# Designing an antibody Fv against a YlbG family protein

The target was a YlbG family protein from the Terrabacteria group, possibly a single domain of it.

Target sequence: MEIARKLLIVYYNNPNCLKKVASFGNLIYHSTKLRYAYIYVDEKNHKQIMESIKKINGVIKVEVSLNDLSDLRFNI

Starting Fv: VH: QVQLVQSGAEVKKPGASVKVSCKASGYNFDDGRINWVRQATGQGLEWMGGMYVWVEQKGYAQKFQGRVTMTTNTAISTAYMELSSLRSEDTAVYYCVRQQLIEDGGSFDLVLNPWGQGTLVTVSS VL: QSVLTQPPSASGTPGQRVTISCSGSSSNIGRNAVSWYQQLPGTAPKLLIYSNDKRPSGVPDRFSGSKSGTSASLAIGGLQSEDEADYYCAAIDLSEGPEFVFGGGTRLTVL

Predicted structure:
Amino acid sequence: MEIARKLLIVYYNNPNCLKKVASFGNLIYHSTKLRYAYIYVDEKNHKQIMESIKKINGVIKVEVSLNDLSDLRFNI
Amino acid sequence: QVQLVQSGAEVKKPGASVKVSCKASGYNFDDGRINWVRQATGQGLEWMGGMYVWVEQKGYAQKFQGRVTMTTNTAISTAYMELSSLRSEDTAVYYCVRQQLIEDGGSFDLVLNPWGQGTLVTVSS
Amino acid sequence: QSVLTQPPSASGTPGQRVTISCSGSSSNIGRNAVSWYQQLPGTAPKLLIYSNDKRPSGVPDRFSGSKSGTSASLAIGGLQSEDEADYYCAAIDLSEGPEFVFGGGTRLTVL
């Protein structure tokens, strides 16, 4: 299938949340010192997934990574 | 400074299993992902699978589903790859390799660095 | 069957410039950065280029990389006999999950 993944940045204050976060996709990195993680999720449902991740205890905010977002829409 | 040191060469018979170890040093083993890549003699690189250590999230290439198991012992910073039901076409050098994140000015990249020295597994009757 | 397509061989004489191509798709090179690996005979691959065009410390500046669309290129200027090696491109592919895919490798011969 064509490209069906979104890369999210998850900011957290407690790394114990990361198992729950990882259940939504493929966790590829986390920074213990800077308290963020990168996760690939299914593009089809990524907004719904973002809302679900935001509700996990220990998660501060969730963003779509710029590596996935802006190149396709706003290059000019 | 970052090193991956693998277990020594193995000779196996068809139908047996092999377990290759990969001891990491020079970084926080829990923060990353270890991949396993093999290379048959005179052939290219073949990704087998990887494991994100902290959450124990694993991904295996479909070709190896059911035959490969990837595990870690975080107390000794060691990753393991076990391949079962060996065949002669499994003769290859098996590499462990760290998946490294590089962040640079609002973007990131994932690379394979460093590689272990490789473990030759020979499967012969 | 490699996911990324490279020529199987390349050659040059000392001092020449050689390029090695790597062709992919929108699910890999089109969305994600390319890295290149040098494998000297009898050794493990070593990271040569990352983020399309950047060199790790210790890699000479005669090695350079570029990316355009779904294709990438490695250039080796001032070719030396020690550059004789296999060269692999790689990128994250998103079609089956965020996993690395490789080119088939290019064997560079220095004549």

The site centered on the target strand from Asn26 to His30, with Tyr38 and Tyr40 nearby and a helix bearing Pro15, Leu18, Lys19 and Ala22. Heavy-chain CDR-H2 spanned helix and strand, while CDR-H3 and light-chain CDR-L3 covered the sheet. Numbering runs sequentially along each chain and follows no antibody scheme.

All structures and effects were computed, and none was confirmed by experiment. Each variant was compared with the template, the best design up to that point.

## 1. Heavy-chain Y52F

Heavy-chain Y52F was predicted to be neutral. Tyr52 in CDR-H2 lay against target Leu27 and Ile28, and phenylalanine kept both contacts while adding His30. The hydroxyl made no hydrogen bond to the target here, which may explain the tolerance. The template was unchanged.

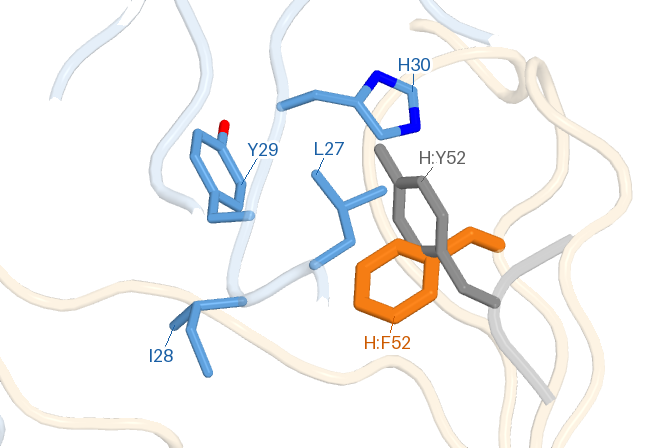
Heavy-chain Y52F, with the old side chain gray, the new one orange, and target Leu27, Ile28, Tyr29 and His30 blue. The close-ups each come from a single predicted structure, whose polar contacts are dashed; the description keeps to bonds found in a majority of the models.

## 2. Heavy-chain G106S/light-chain I92L

Heavy-chain G106S/light-chain I92L was predicted to be beneficial and became the template. Neither position had steadily touched the target. Now Ser106 in CDR-H3 grazed target Asn67 and Ile76, and Leu92 in CDR-L3 packed against target Tyr40. Either could have helped.

In this model, heavy-chain Tyr52 also contacted target Tyr29 and His30, hydrogen-bonding to the histidine's backbone and side chain.

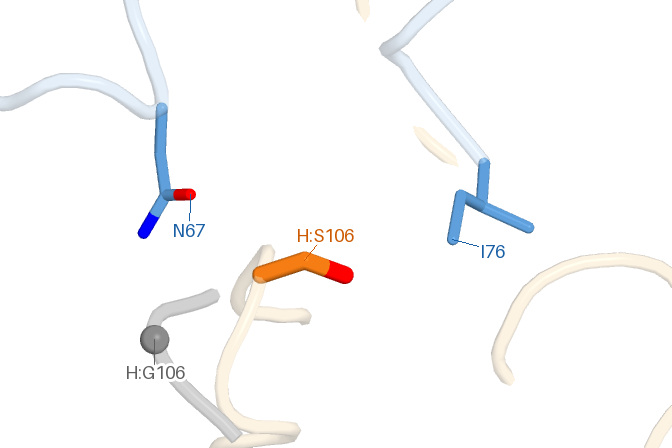
Heavy-chain G106S with target Asn67 and Ile76.

## 3. Heavy-chain E56G

The prediction for heavy-chain E56G was deleterious. Glu56 in CDR-H2 had formed a salt bridge with Lys19 on the target helix, whereas glycine made no lasting contact. Losing the charge pair was the likely cost, although glycine may also have loosened the loop.

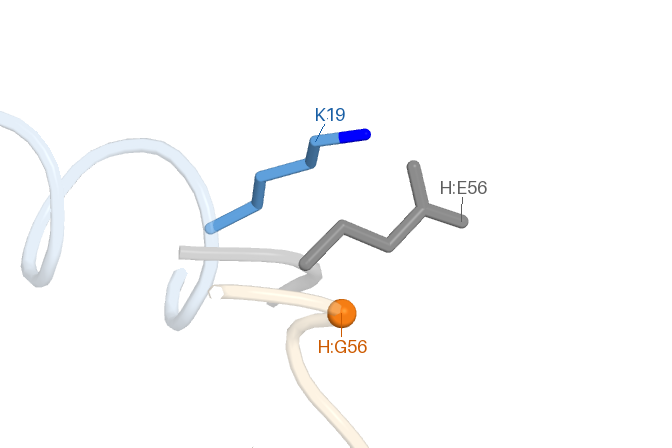
Heavy-chain E56G beside target Lys19.

## 4. Heavy-chain Y52F

Heavy-chain Y52F, applied to the template from variant 2, was predicted to be deleterious. Phenylalanine still met target Leu27, Ile28 and His30, but lost Tyr29 and both hydrogen bonds to His30, and the Fv shifted. Unlike in variant 1, the tyrosine had hydrogen bonds to lose, which probably explains why one mutation gave two outcomes.

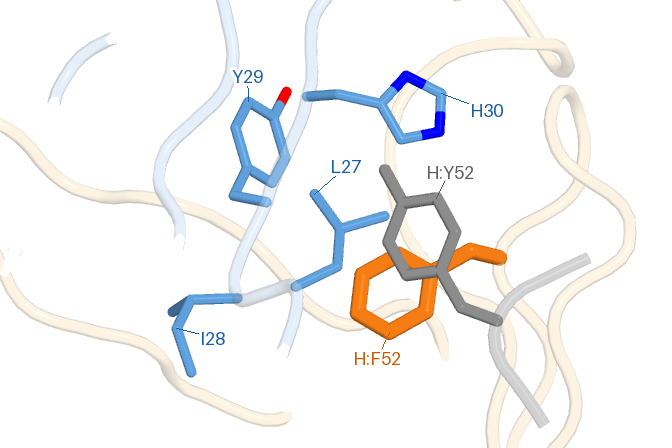
Heavy-chain Y52F with target Leu27 through His30.

## 5. Light-chain L94V

Light-chain L94V was predicted to be neutral and was not kept. Leu94 in CDR-L3 had rested on target Arg5 and Tyr40, and the shorter valine reached only Tyr40. A new hydrogen bond from the backbone of light-chain Glu96 to target Arg5 may have compensated.

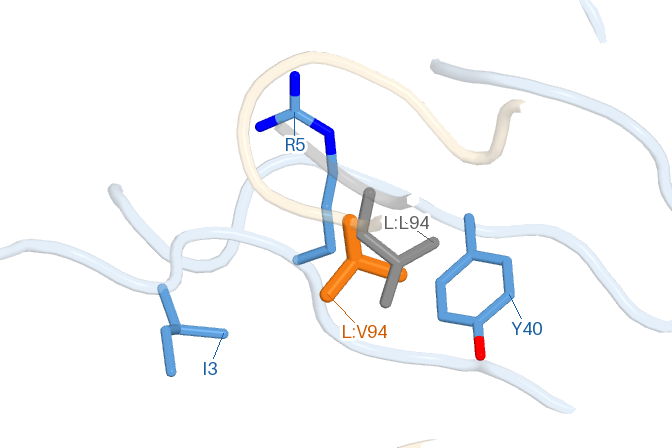
Light-chain L94V near target Ile3, Arg5 and Tyr40.

## 6. Heavy-chain Y52L/light-chain L94V

Together, heavy-chain Y52L/light-chain L94V were predicted to be deleterious. Leucine retained target Leu27 and His30 but gave up Ile28, Tyr29 and the hydrogen bonds, while valine again touched only target Tyr40. Because L94V alone had been neutral, loss of the tyrosine's ring and hydroxyl was the likelier cause.

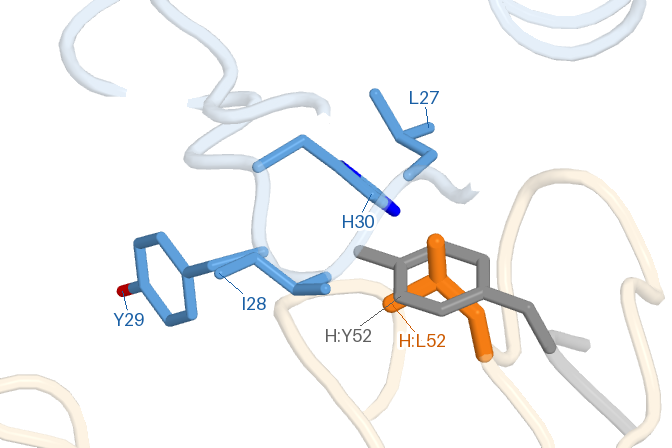
Heavy-chain Y52L with target Leu27 through His30.

## 7. Heavy-chain S106G/light-chain L94F

Heavy-chain S106G/light-chain L94F had a deleterious predicted effect. The restored glycine brushed target Asn67 but no longer Ile76. The bulkier phenylalanine kept target Tyr40 and exchanged Arg5 for Ile28 and Leu69. The Fv moved, and heavy-chain Tyr52 lost its hydrogen bonds to target His30. That loss may have outweighed the new contacts, but it could not be assigned to either mutation.

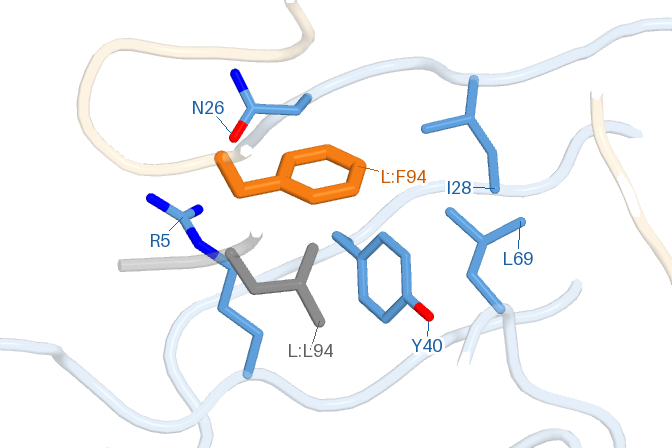
Light-chain L94F among target Arg5, Asn26, Ile28, Tyr40 and Leu69.

## 8. Heavy-chain E103R/light-chain S95P

The pair heavy-chain E103R/light-chain S95P was predicted to be deleterious. Glu103 in CDR-H3 had hydrogen-bonded to target Tyr36 and Tyr38; arginine kept only the Tyr38 bond and leaned on Tyr36. In CDR-L3, serine had skimmed target Ile3, and proline skimmed Glu2 as well. The Fv shifted, losing light-chain contacts with target Arg5 and Tyr40. Charge reversal, a stiffened loop or both could have been responsible.

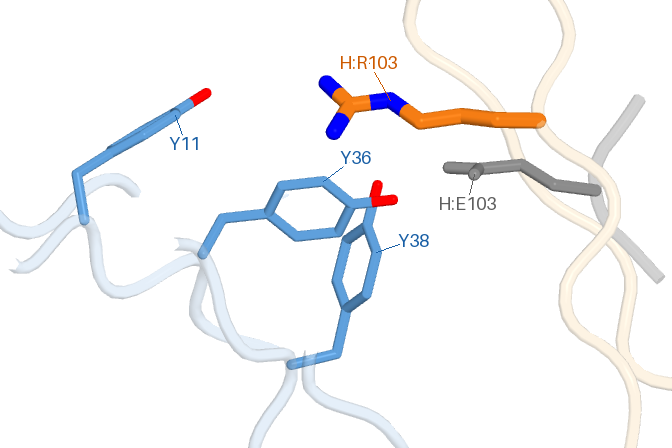
Heavy-chain E103R with target Tyr11, Tyr36 and Tyr38.

## 9. Heavy-chain W54Q/light-chain G30L

Heavy-chain W54Q/light-chain G30L was predicted to be strongly deleterious. Trp54 in CDR-H2 had covered target Pro15, Leu18 and His30 and hydrogen-bonded to the Pro15 backbone. Glutamine reached only His30, the Fv moved, and heavy-chain Tyr52 lost its bonds to that histidine. Light-chain position 30 made no stable contact before or after. Losing the broad indole between helix and strand was thus the more plausible cause, though it was not tested alone.

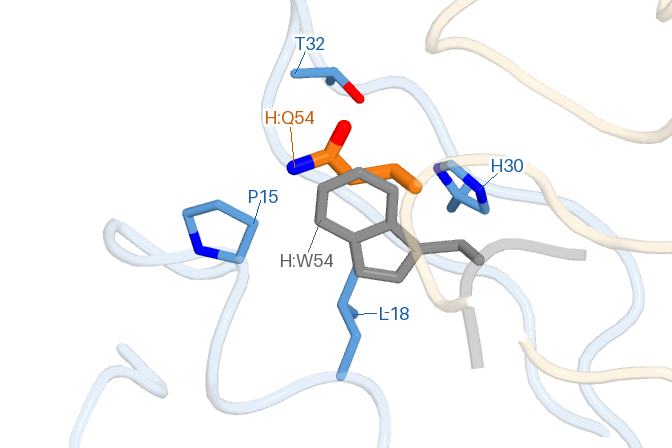
Heavy-chain W54Q with target Pro15, Leu18, His30 and Thr32.

## 10. Heavy-chain L110H

In CDR-H3, heavy-chain L110H was predicted to be deleterious. Both side chains packed against target Ile28, so the contacts alone did not explain the result. A polar imidazole was presumably a poorer partner than leucine for that aliphatic surface.

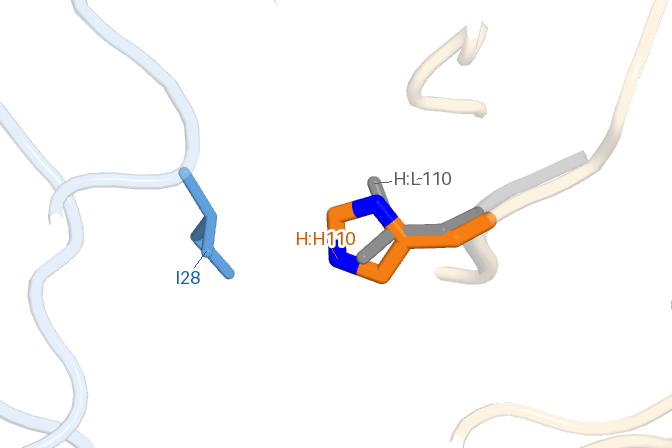
Heavy-chain L110H beside target Ile28.

## 11. Light-chain N32T

For light-chain N32T, the predicted effect was deleterious. Asn32 in CDR-L1 had lightly touched target Tyr40, whereas threonine settled on Leu69 and the Fv was repositioned. Heavy-chain Tyr52 traded its hydrogen bonds with target His30 for bonds to the Leu27 and Ile28 backbone. A peripheral mutation thus appeared to disturb the center of the interface.

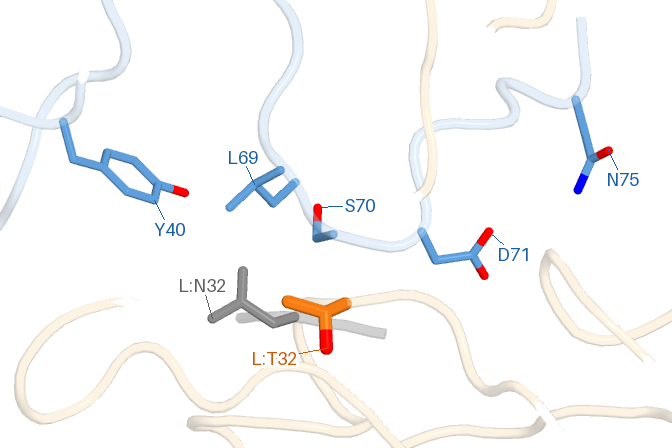
Light-chain N32T near target Tyr40, Leu69, Ser70, Asp71 and Asn75.

## 12. Light-chain G30S/P98I

Light-chain G30S/P98I was predicted to be beneficial, and both mutations entered the template. Ser30 in CDR-L1, like glycine, made no persistent contact. Pro98 in CDR-L3 had met target Asn26, Ile28 and Tyr40, and isoleucine kept the first two in this model. Light-chain Arg31 also lost its bonds to target Arg5 and Asp68. These contacts did not account for the gain, and neither mutation was isolated.

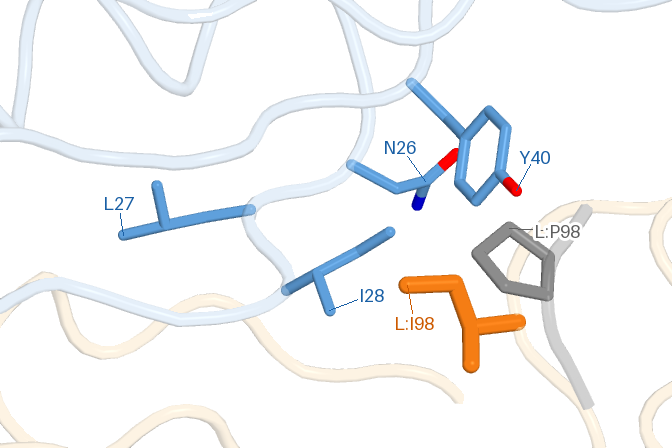
Light-chain P98I with target Asn26, Leu27, Ile28 and Tyr40.

## 13. Heavy-chain Y52F/light-chain E96W

Heavy-chain Y52F/light-chain E96W was predicted to be strongly deleterious. Phenylalanine held only target Leu27 and Ile28, losing Tyr29 and every interaction with His30. Glu96 in CDR-L3 had grazed target Arg5, while tryptophan found no steady partner. The missing hydroxyl probably contributed, as in variant 4, but the tryptophan's share was unknown.

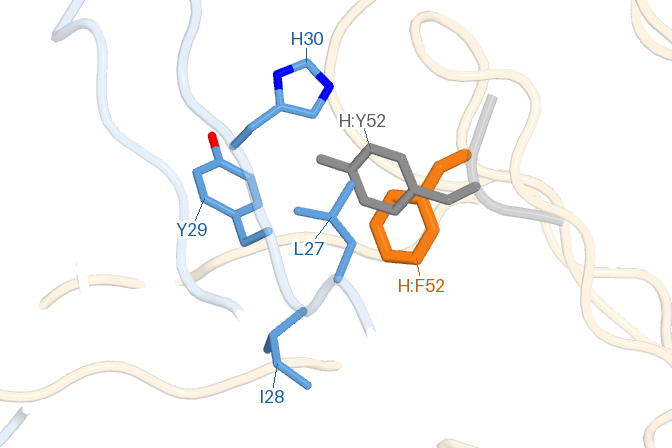
Heavy-chain Y52F alongside target Leu27 through His30.

## 14. Heavy-chain D31I

Heavy-chain D31I was predicted to be strongly beneficial and was carried forward. Asp31 in CDR-H1 had made only glancing contact with target Tyr29 and His30, whereas isoleucine packed against both. A branched hydrocarbon likely suited these rings better than a carboxylate, which is costly to remove from water.

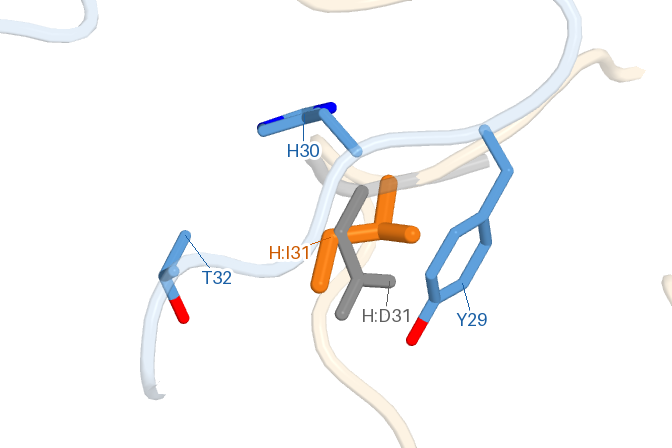
Heavy-chain D31I with target Tyr29, His30 and Thr32.

## 15. Light-chain N32I

Light-chain N32I was predicted to be neutral, leaving the template as it was. Asn32 had no stable contact in this template, and isoleucine just reached target Ser70. The backbone of light-chain Leu94 gained a hydrogen bond to target Arg5, without evident benefit. Unlike threonine in variant 11, isoleucine apparently left the central contacts undisturbed, although the templates differed.

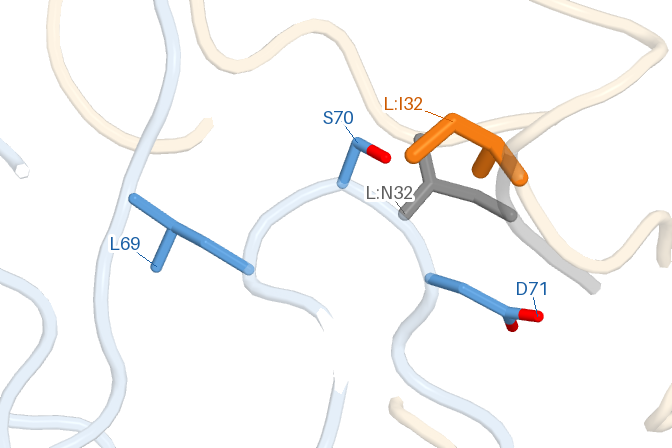
Light-chain N32I near target Leu69, Ser70 and Asp71.

## 16. Heavy-chain Y52L/F108L

The prediction for heavy-chain Y52L/F108L was strongly deleterious. Tyr52 had lain along target Leu27 through His30, and Phe108 in CDR-H3 against target Leu7, Tyr38 and Asn67. The variant could not be placed reliably on the target, so its contacts were unknown. Removing two aromatic rings may have weakened two patches at once.

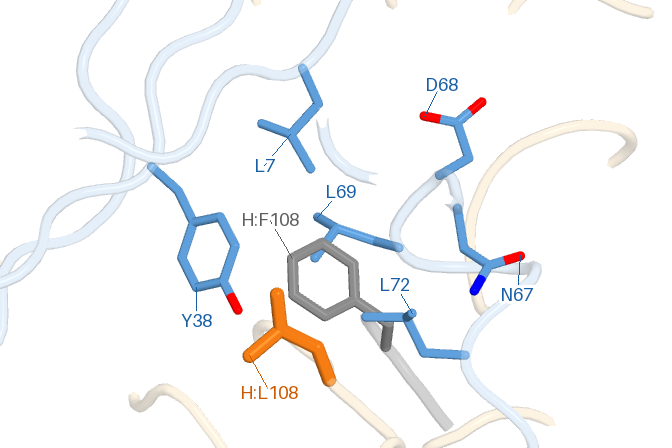
Heavy-chain F108L with target residues including Leu7, Tyr38 and Asn67.

## 17. Heavy-chain I31T/Q57F

Heavy-chain I31T/Q57F was predicted to be strongly deleterious. Ile31 had packed against target Tyr29 and His30, and Gln57 in CDR-H2 had hydrogen-bonded to the backbone of target Ala22, Gly25 and Leu27. No trustworthy complex emerged for comparison. Threonine offers less nonpolar surface and a phenyl ring cannot replace an amide's hydrogen bonds, so both mutations could have mattered.

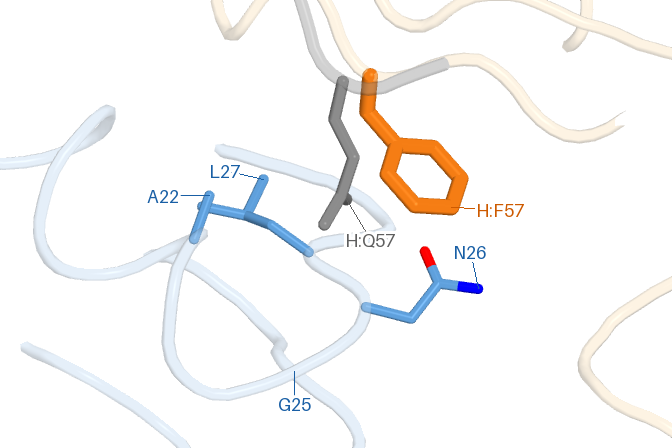
Heavy-chain Q57F with target Ala22, Gly25, Asn26 and Leu27.

## The final design and what the predictions favored

The best design was variant 14, carrying heavy-chain D31I/G106S and light-chain G30S/I92L/P98I. Its interface was modelled confidently and predicted to be far better than the starting one.

Final Fv: VH: QVQLVQSGAEVKKPGASVKVSCKASGYNFDIGRINWVRQATGQGLEWMGGMYVWVEQKGYAQKFQGRVTMTTNTAISTAYMELSSLRSEDTAVYYCVRQQLIEDGSSFDLVLNPWGQGTLVTVSS VL: QSVLTQPPSASGTPGQRVTISCSGSSSNISRNAVSWYQQLPGTAPKLLIYSNDKRPSGVPDRFSGSKSGTSASLAIGGLQSEDEADYYCAALDLSEGIEFVFGGGTRLTVL

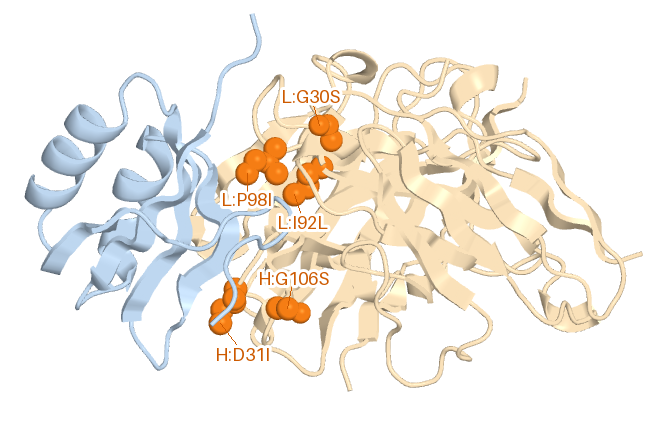
The final complex, with the target pale blue, the binder pale orange and side chains that differ from the start as orange spheres.

The predictions favored an interface led by the heavy chain. Along the target strand, they preferred hydrophobic heavy-chain Ile31 and Leu110, with Tyr52 hydrogen-bonded to target His30. Toward the helix, they favored a large aromatic at heavy-chain position 54 and an acid at 56, facing target Lys19. The heavy-chain Gln57 amide, Glu103 carboxylate and Phe108 ring also appeared worth keeping, although these, like Trp54, were changed only in paired mutations. Heavy-chain Val55 and Leu101 supplied nonpolar packing but were never varied.

Light-chain Leu92 and Ile98 each arrived in a beneficial pair, suggesting that aliphatic side chains suited the region around target Tyr40. The predictions argued against shrinking the interface aromatics, removing the salt bridge to target Lys19, placing a polar residue at heavy-chain position 110, and making peripheral changes that broke the bonds between heavy-chain Tyr52 and target His30.